The surface this binder covers on its target, a lumazine-binding protein from Flavobacteriaceae, spans several strands and an adjoining helical stretch, mixing aromatic and aliphatic side chains with charged ones. The binder is a 68-residue miniprotein with three helices. All structures and binding outcomes here come from a model, and none has been measured.

Target sequence: MKYTLLFFSMFISTLSISQESLSTANGKIIVGIFMNGYQAGDTLKMKSVMHPNMTMQRAYLSEEQENLLLYIKSSDLLNYAANAGKKLVWEEKLTDYIVNSDGNIAHIWVSYEYYKDGKFNHCGANSFTLVYTDESWKILNIIDSIRIGSCNKE

Starting binder: SEEEELQFARLLEFIIFEMGNSPEERKQLRKQAKKVVQAGLARGLTPKEFVGFAIVAVEALQEEMARQ

Computed backbone of the complex, before any changes:
Amino acid sequence: MKYTLLFFSMFISTLSISQESLSTANGKIIVGIFMNGYQAGDTLKMKSVMHPNMTMQRAYLSEEQENLLLYIKSSDLLNYAANAGKKLVWEEKLTDYIVNSDGNIAHIWVSYEYYKDGKFNHCGANSFTLVYTDESWKILNIIDSIRIGSCNKE
Amino acid sequence: SEEEELQFARLLEFIIFEMGNSPEERKQLRKQAKKVVQAGLARGLTPKEFVGFAIVAVEALQEEMARQ
């Protein structure tokens, strides 16, 4: 029924933002929950915003200047966080957030600088793909792009 | 097995990057990577156990390098 579709379209602004699109503010909350969980070794917090089939890759430049891709299972990531997050002091400085959302998918681009024990370690960007399923936004894929040395405009 | 060895190598590459303090330190840690993988295989570790084992191994290597 085309009138039913028009009815839902007219009420977009009065419905929960979780039904139609992901706002920049809510995107920051989701990424923050994931990243804070990782840094604290809190895997329950991480899982709360992860799709069960979440995948992760790391795009990086080898010592021989080759562009490589490392595949990281979500279970291995959670395992690392559980074992390492309580042993290490990490600081992540986020510099850019760009959120794009359309219907039940969203993408978040995050630029960062990463410091360990007060010393610069690396910079890069995270590309997050999110899906709205089971009444919440969940991270389905992360691609981390790592750079050493010159970072964004510097 | 070759599959387990590859999985451990991938895990260790990730761990070395997360724990490395500089590109030079990561390079030195990678020189020891095969030994760490083989030690984990020799112990019959599961991937979960290997993650904890590898973290401790990298920490020990970092401490050794800091003393030199």

Each trial makes one or more mutations in the current lead, the best binder so far, beginning with this starting design.

Problem: Binder Glu13 rests on target Leu70, and binder Phe17 on target Arg58, His122, Ile146 and Ile148. Binder Glu18 forms a salt bridge with the target's Arg58, hydrogen-bonds to its Tyr38 and lies against its Tyr80. What follows from Glu13→Leu, Phe17→Trp and Glu18→Ile?

Solution: Computed binding goes down sharply, and the model cannot place the variant reliably. Isoleucine cannot replace glutamate's polar bonds, a plausible cause, though any of the three mutations may contribute.

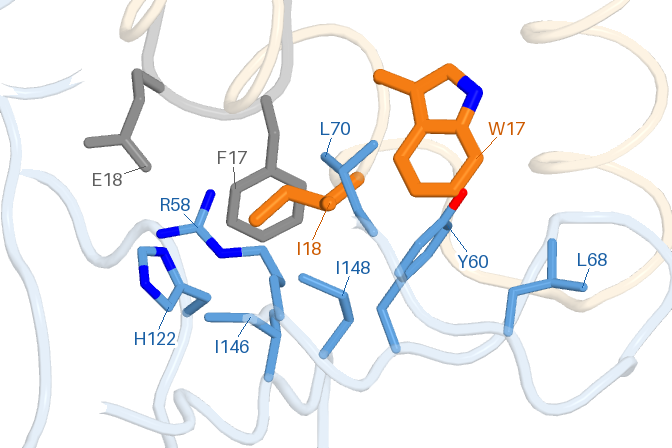
Glu18→Ile and Phe17→Trp overlaid on the starting pose near target Arg58, His122 and Ile146, with old side chains gray, new ones orange and target residues blue. Only one of the repeated predictions is pictured each time, with dashes for its possible hydrogen bonds; some don't hold up in repeat predictions, and the text doesn't count them.

Problem: On the binder's third helix, Glu59 only grazes target Lys87. What does Glu59→Leu do?

Solution: Computed binding stays about level, and the mutation is set aside. The leucine brushes target Leu88, while binder Met19 loses its backbone hydrogen bond to target Lys116. Neither side chain seems engaged enough to matter much.

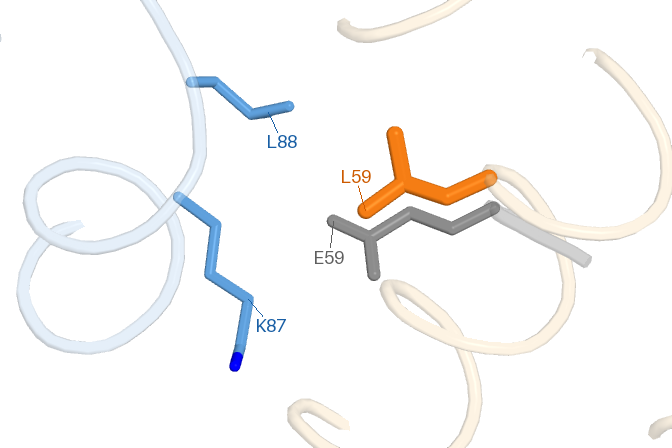
Glu59→Leu beside target Lys87 and Leu88.

Problem: Glu13→Tyr and Phe17→Tyr alter the first helix where it meets target Leu70 and the patch around target Ile146. How do two tyrosines fare?

Solution: Computed binding goes down. Binder Tyr13 finds no lasting partner, and Tyr17 leaves the old patch for target Tyr60. The added hydroxyl may suit that patch poorly, but this trial does not separate the mutations.

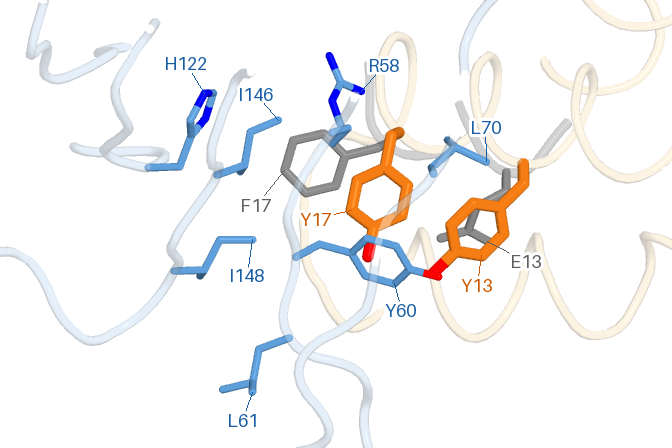
Glu13→Tyr and Phe17→Tyr with target Tyr60, Leu70 and Ile146.

Problem: Binder Glu13 touches target Leu70, and the backbone of binder Met19 bonds to target Lys116. What happens with Glu13→Asp and Met19→Val?

Solution: The pair sends computed binding down. The aspartate hydrogen-bonds to target Tyr60, and the valine keeps the backbone bond while touching target Tyr80. Losing the Leu70 contact may count, as may the weaker tendency of both new residues to form helices.

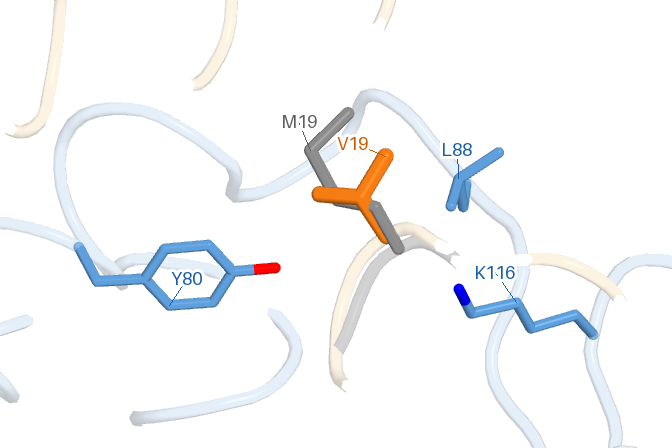
Met19→Val among target Tyr80, Leu88 and Lys116.

Problem: Lys27, on the binder's second helix, lies against target Glu63. Does Lys27→Tyr matter?

Solution: Computed binding hardly moves, so lysine stays. Tyrosine leans on the same glutamate, suggesting that this contact does not depend on a positive charge.

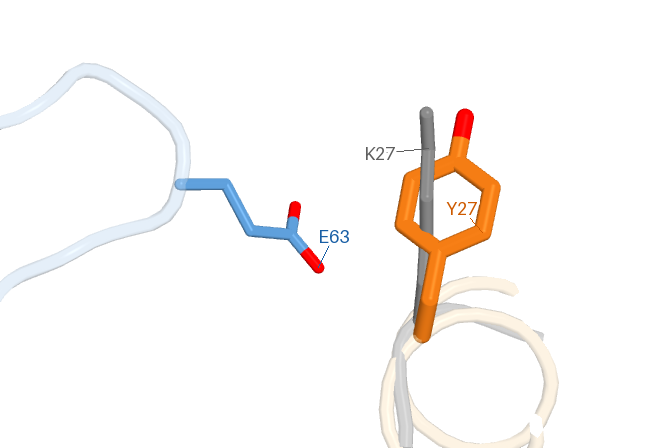
Lys27→Tyr next to target Glu63.

Problem: Binder Glu18 bonds to target Tyr38 and Arg58, while binder Pro23 sits against target Ile148. What comes of Glu18→Trp with Pro23→Leu?

Solution: Computed binding goes far down, leaving no trustworthy bound arrangement to inspect. A bulky, uncharged ring probably fits badly where the carboxylate sits, although the leucine's share is unknown.

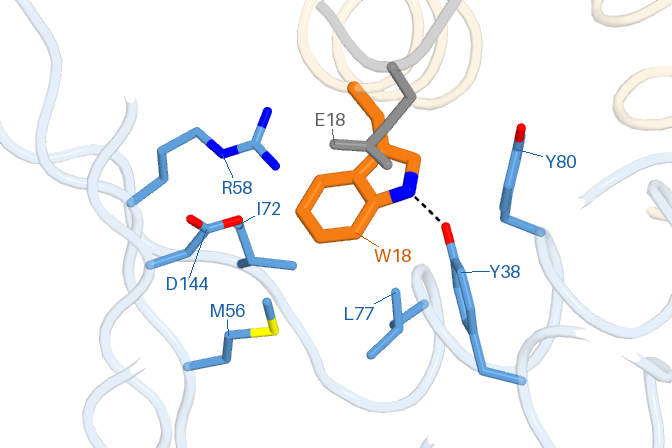
Glu18→Trp amid target Tyr38, Arg58 and Tyr80.

Problem: Binder Glu13 sets a charged side chain against nonpolar target Leu70. What is the effect of Glu13→Ile alone?

Solution: Computed binding is essentially unchanged, and glutamate is retained. Isoleucine keeps the Leu70 contact, while binder Phe17 and Arg30 add packing against target Tyr60 and Glu63, respectively. The charge at position 13 appears dispensable.

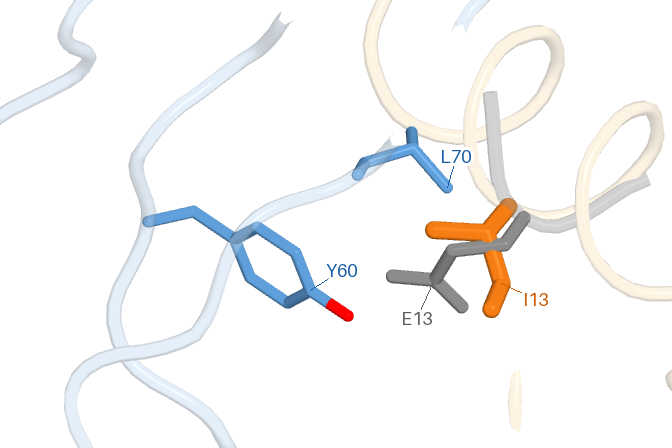
Glu13→Ile near target Tyr60 and Leu70.

Problem: Binder Phe17 and Glu18 both meet target Arg58, and binder Asn21, in a loop, skims target Lys116 and Asn121. How does the combination Phe17→Tyr, Glu18→Asp and Asn21→Met perform?

Solution: Computed binding goes down steeply. The aspartate still bonds to target Tyr38 and Arg58, the tyrosine reaches target Tyr60 and Glu63, and the methionine makes no stable contact. Despite some gains on the first helix, binder Pro23, Arg26 and Lys27 all lose contacts. Perhaps the shorter acid or the repositioned ring shifts the second helix.

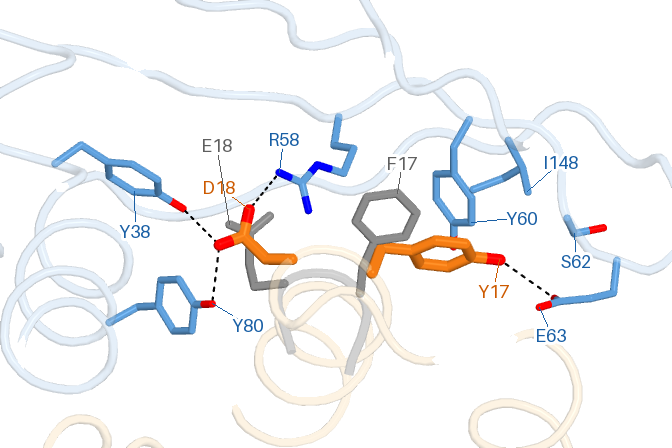
Glu18→Asp and Phe17→Tyr with target Tyr38, Arg58, Tyr60 and Glu63.

Problem: Binder Glu18 pairs its charge with target Arg58, and binder Val51 nestles against target Asn79 and Tyr80. Where do Glu18→Gln and Val51→Gln take the design?

Solution: Computed binding goes down by a wide margin. Binder Gln18 hydrogen-bonds to target Tyr38 and Arg58, and binder Gln51 keeps valine's neighbors while adding hydrogen bonds. The salt bridge is gone, however, which suggests that charge matters, though a polar residue at 51 may carry its own cost.

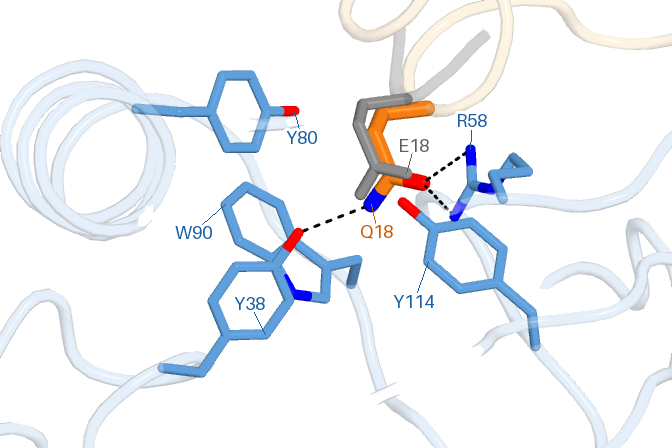
Glu18→Gln facing target Tyr38, Arg58 and Tyr80.

Problem: Binder Glu13 contacts target Leu70, and the ring of binder Phe17 covers target Ile146 and Ile148. What about Glu13→Ile together with Phe17→Ser?

Solution: Computed binding goes down heavily, and no dependable placement emerges. Since Glu13→Ile is neutral alone, serine is the likely cause, being too small and polar to cover that patch.

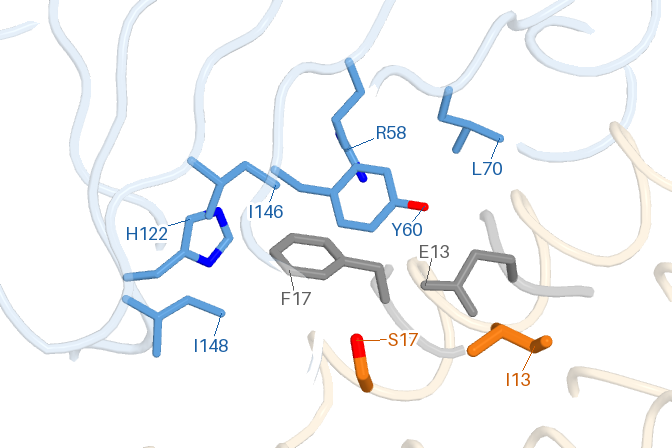
Phe17→Ser and Glu13→Ile near target Leu70, Ile146 and Ile148.

Problem: Binder Glu18 sits among target Tyr38, Arg58 and Tyr80. How does Glu18→Tyr do on its own?

Solution: This single mutation takes computed binding far down, and the modelled complex becomes uncertain. The site appears to need glutamate's charge and shape, which a large neutral ring lacks. The starting design remains the current lead.

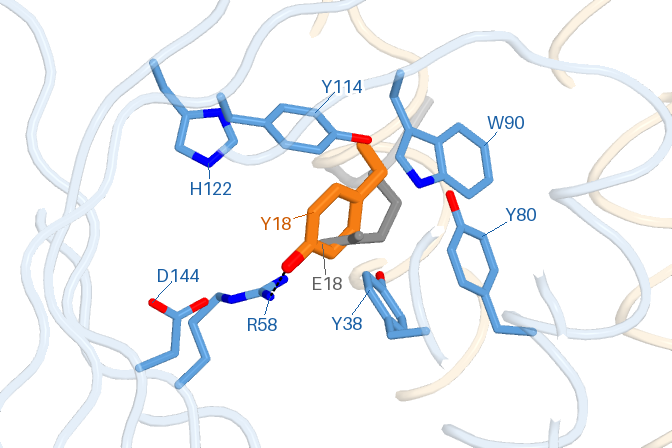
Glu18→Tyr surrounded by target Tyr38, Arg58 and Tyr80.

Problem: Arg10, on the binder's first helix, lies across target Leu70. What does Arg10→Gln change?

Solution: Computed binding goes up, making this variant the current lead. Glutamine preserves the Leu70 contact and hydrogen-bonds to the backbone of target Tyr71. Its amide probably has a suitable reach for that strand.

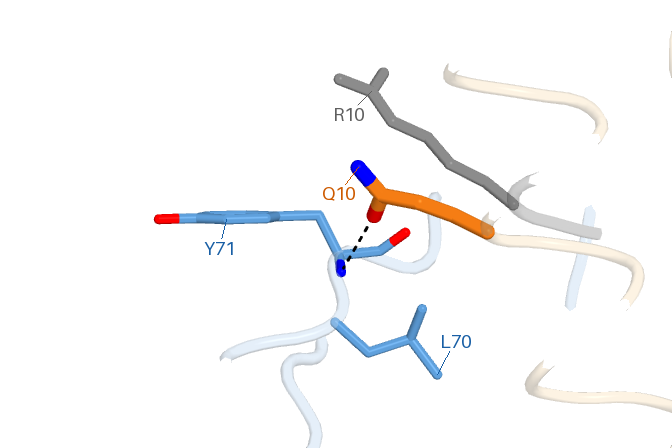
Arg10→Gln alongside target Leu70 and Tyr71.

Problem: Binder Leu11 touches target Asp76, and binder Pro23 touches target Ile148. What results from Leu11→Ile and Pro23→Gln?

Solution: Computed binding goes up, and both mutations join the current lead. Each new residue keeps its predecessor's partner. Binder Gln7 gains contact with target Lys73, while binder Ile55 loses target Ala84. These small shifts do not clearly explain the gain or assign it to either mutation.

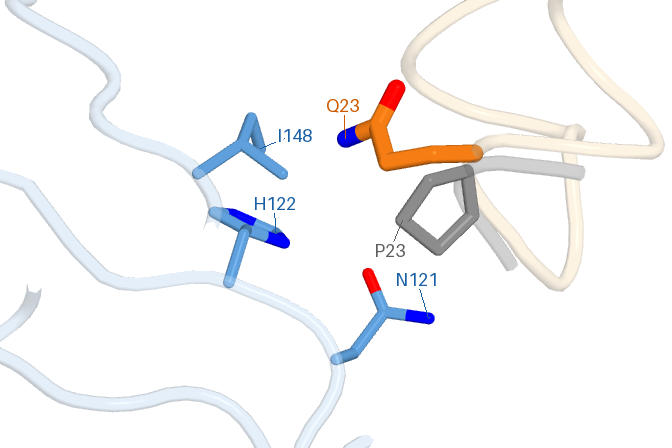
Pro23→Gln near target Asn121, His122 and Ile148.

Problem: Binder Phe14 fits among target Arg58, Ile72, Leu77 and Tyr80. Binder Phe17 covers target His122, Ile146 and Ile148, and binder Glu59 now forms a salt bridge with target Lys87. What is the net effect of Phe14→Trp, Phe17→Leu and Glu59→Asp?

Solution: Computed binding holds roughly steady, and none is kept. The tryptophan adds target Met56 and Leu70 as neighbors and hydrogen-bonds to target Tyr38. The leucine moves to target Tyr60, the aspartate loses the salt bridge, and binder Gln10 loses its hydrogen bond. Gains and losses may cancel.

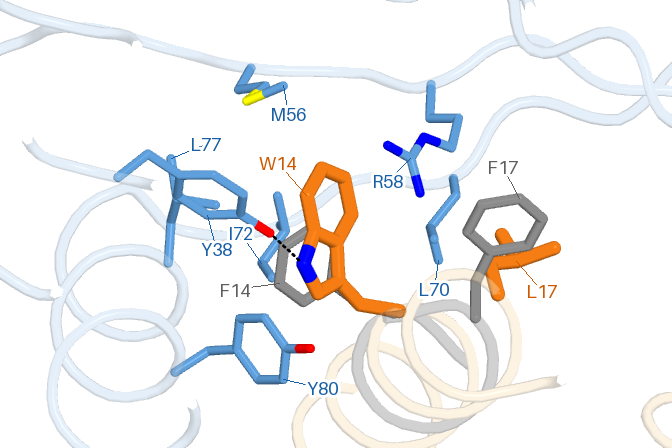
Phe14→Trp and Phe17→Leu with target Tyr38, Met56, Arg58 and Tyr80.

Problem: Val56, on the binder's third helix, has no consistent contact with the target. Does Val56→Asp make a difference?

Solution: Computed binding stays about the same, and the current lead stands. The aspartate forms a salt bridge with target Lys87, perhaps worth little because binder Glu59 already pairs with that lysine.

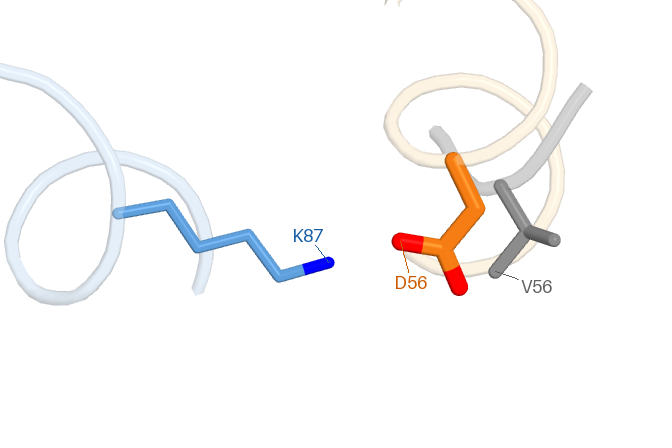
Val56→Asp beside target Lys87.

Problem: Binder Gly52 and Val56 lack regular target partners, while binder Glu59 pairs with target Lys87. What do Gly52→Ala, Val56→Asp and Glu59→Leu do together?

Solution: Computed binding goes up, and all three enter the current lead. The aspartate takes over the salt bridge, the leucine skims target Lys87 and Leu88, and the alanine just reaches target Asn83. Binder Phe17 trades target His122 for Arg58 and Tyr60, while binder Glu18 sits near the like charge of target Glu92.

Val56→Asp and Glu59→Leu are each neutral alone, the latter in the starting design. The gain may therefore come from alanine steadying the helix, from the combination, or both.

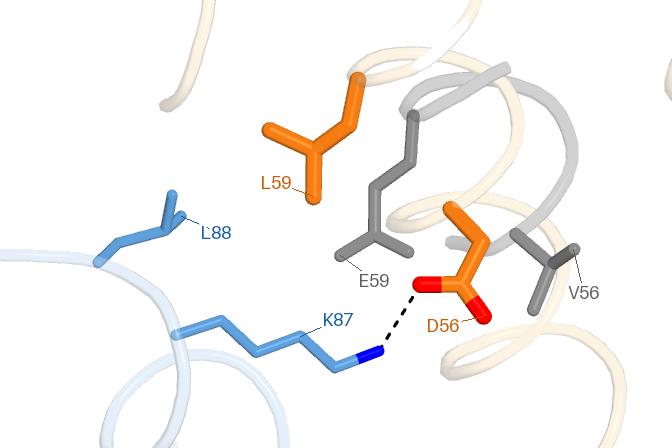
Val56→Asp and Glu59→Leu by target Lys87 and Leu88.

Problem: Binder Gln7 touches target Lys73 and hydrogen-bonds to target Asp76. Binder Arg26 bonds to target Asn121 and rests on target Ile148. How do Gln7→Lys and Arg26→Tyr fare?

Solution: Computed binding goes down, so both are dropped. The lysine lies near positively charged target Lys73, and the tyrosine keeps the Asn121 bond but loses Ile148. Binder Phe17 also loses Ile148, and binder Gln10 its hydrogen bond. Repulsion and reduced packing could both contribute.

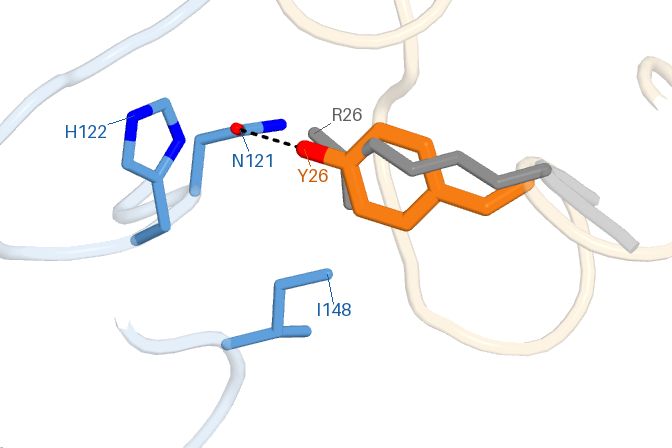
Arg26→Tyr near target Asn121, His122 and Ile148.

Problem: With binder Gln7 still against target Lys73 and Asp76, what does Gln7→Arg bring?

Solution: Computed binding shows no clear change, and glutamine stays. Arginine forms a salt bridge with target Asp76 and a hydrogen bond to target Ser75, but binder Gln10 loses its bond to target Tyr71, possibly offsetting them.

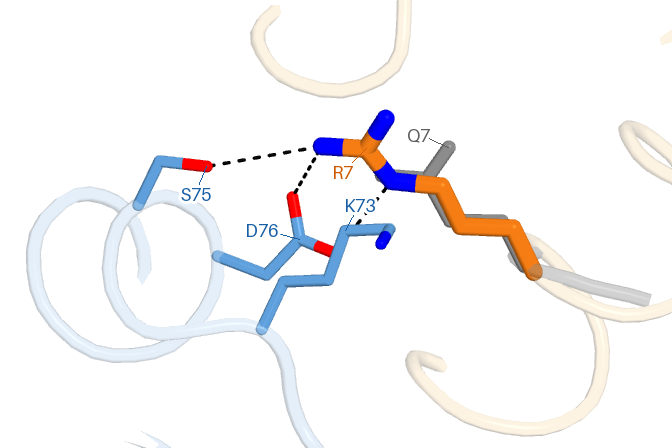
Gln7→Arg with target Lys73, Ser75 and Asp76.

The best design overall carries Arg10→Gln, Leu11→Ile, Pro23→Gln, Gly52→Ala, Val56→Asp and Glu59→Leu. Its computed binding is far above that of the start, and its interface is modelled with confidence.

Final binder: SEEEELQFAQILEFIIFEMGNSQEERKQLRKQAKKVVQAGLARGLTPKEFVAFAIDAVLALQEEMARQ

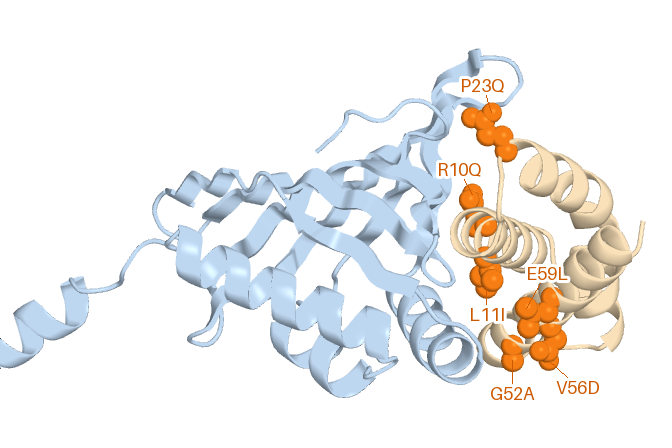
The whole final complex, with the target pale blue, the binder pale orange and side chains that differ from the start as orange spheres.

For this target, the predictions favor an interface built around the binder's first helix. They prefer glutamate at 18, engaging target Tyr38 and Arg58, and phenylalanine at 17, covering target Ile146 and Ile148. An aromatic ring at 14 fits against target Ile72, Leu77 and Tyr80, and glutamine at 10 reaches the backbone of target Tyr71.

Around that core, the favored design keeps binder Arg26 at target Asn121, binder Arg30 at target Glu63, and nonpolar binder Val51 and Ile55 against target Tyr80. Binder Ile11 and Gln23 are favored as a pair, and Ala52, Asp56 and Leu59 as a group, while positions 13 and 27 allow some variation.

The predictions argue against replacing binder Glu18, since every variant lacking it fares far worse, and against serine or tyrosine at 17, though these appear only alongside other mutations. They also give little reason to add peripheral salt bridges for their own sake, as those at binder positions 7 and 56 leave computed binding level when introduced alone.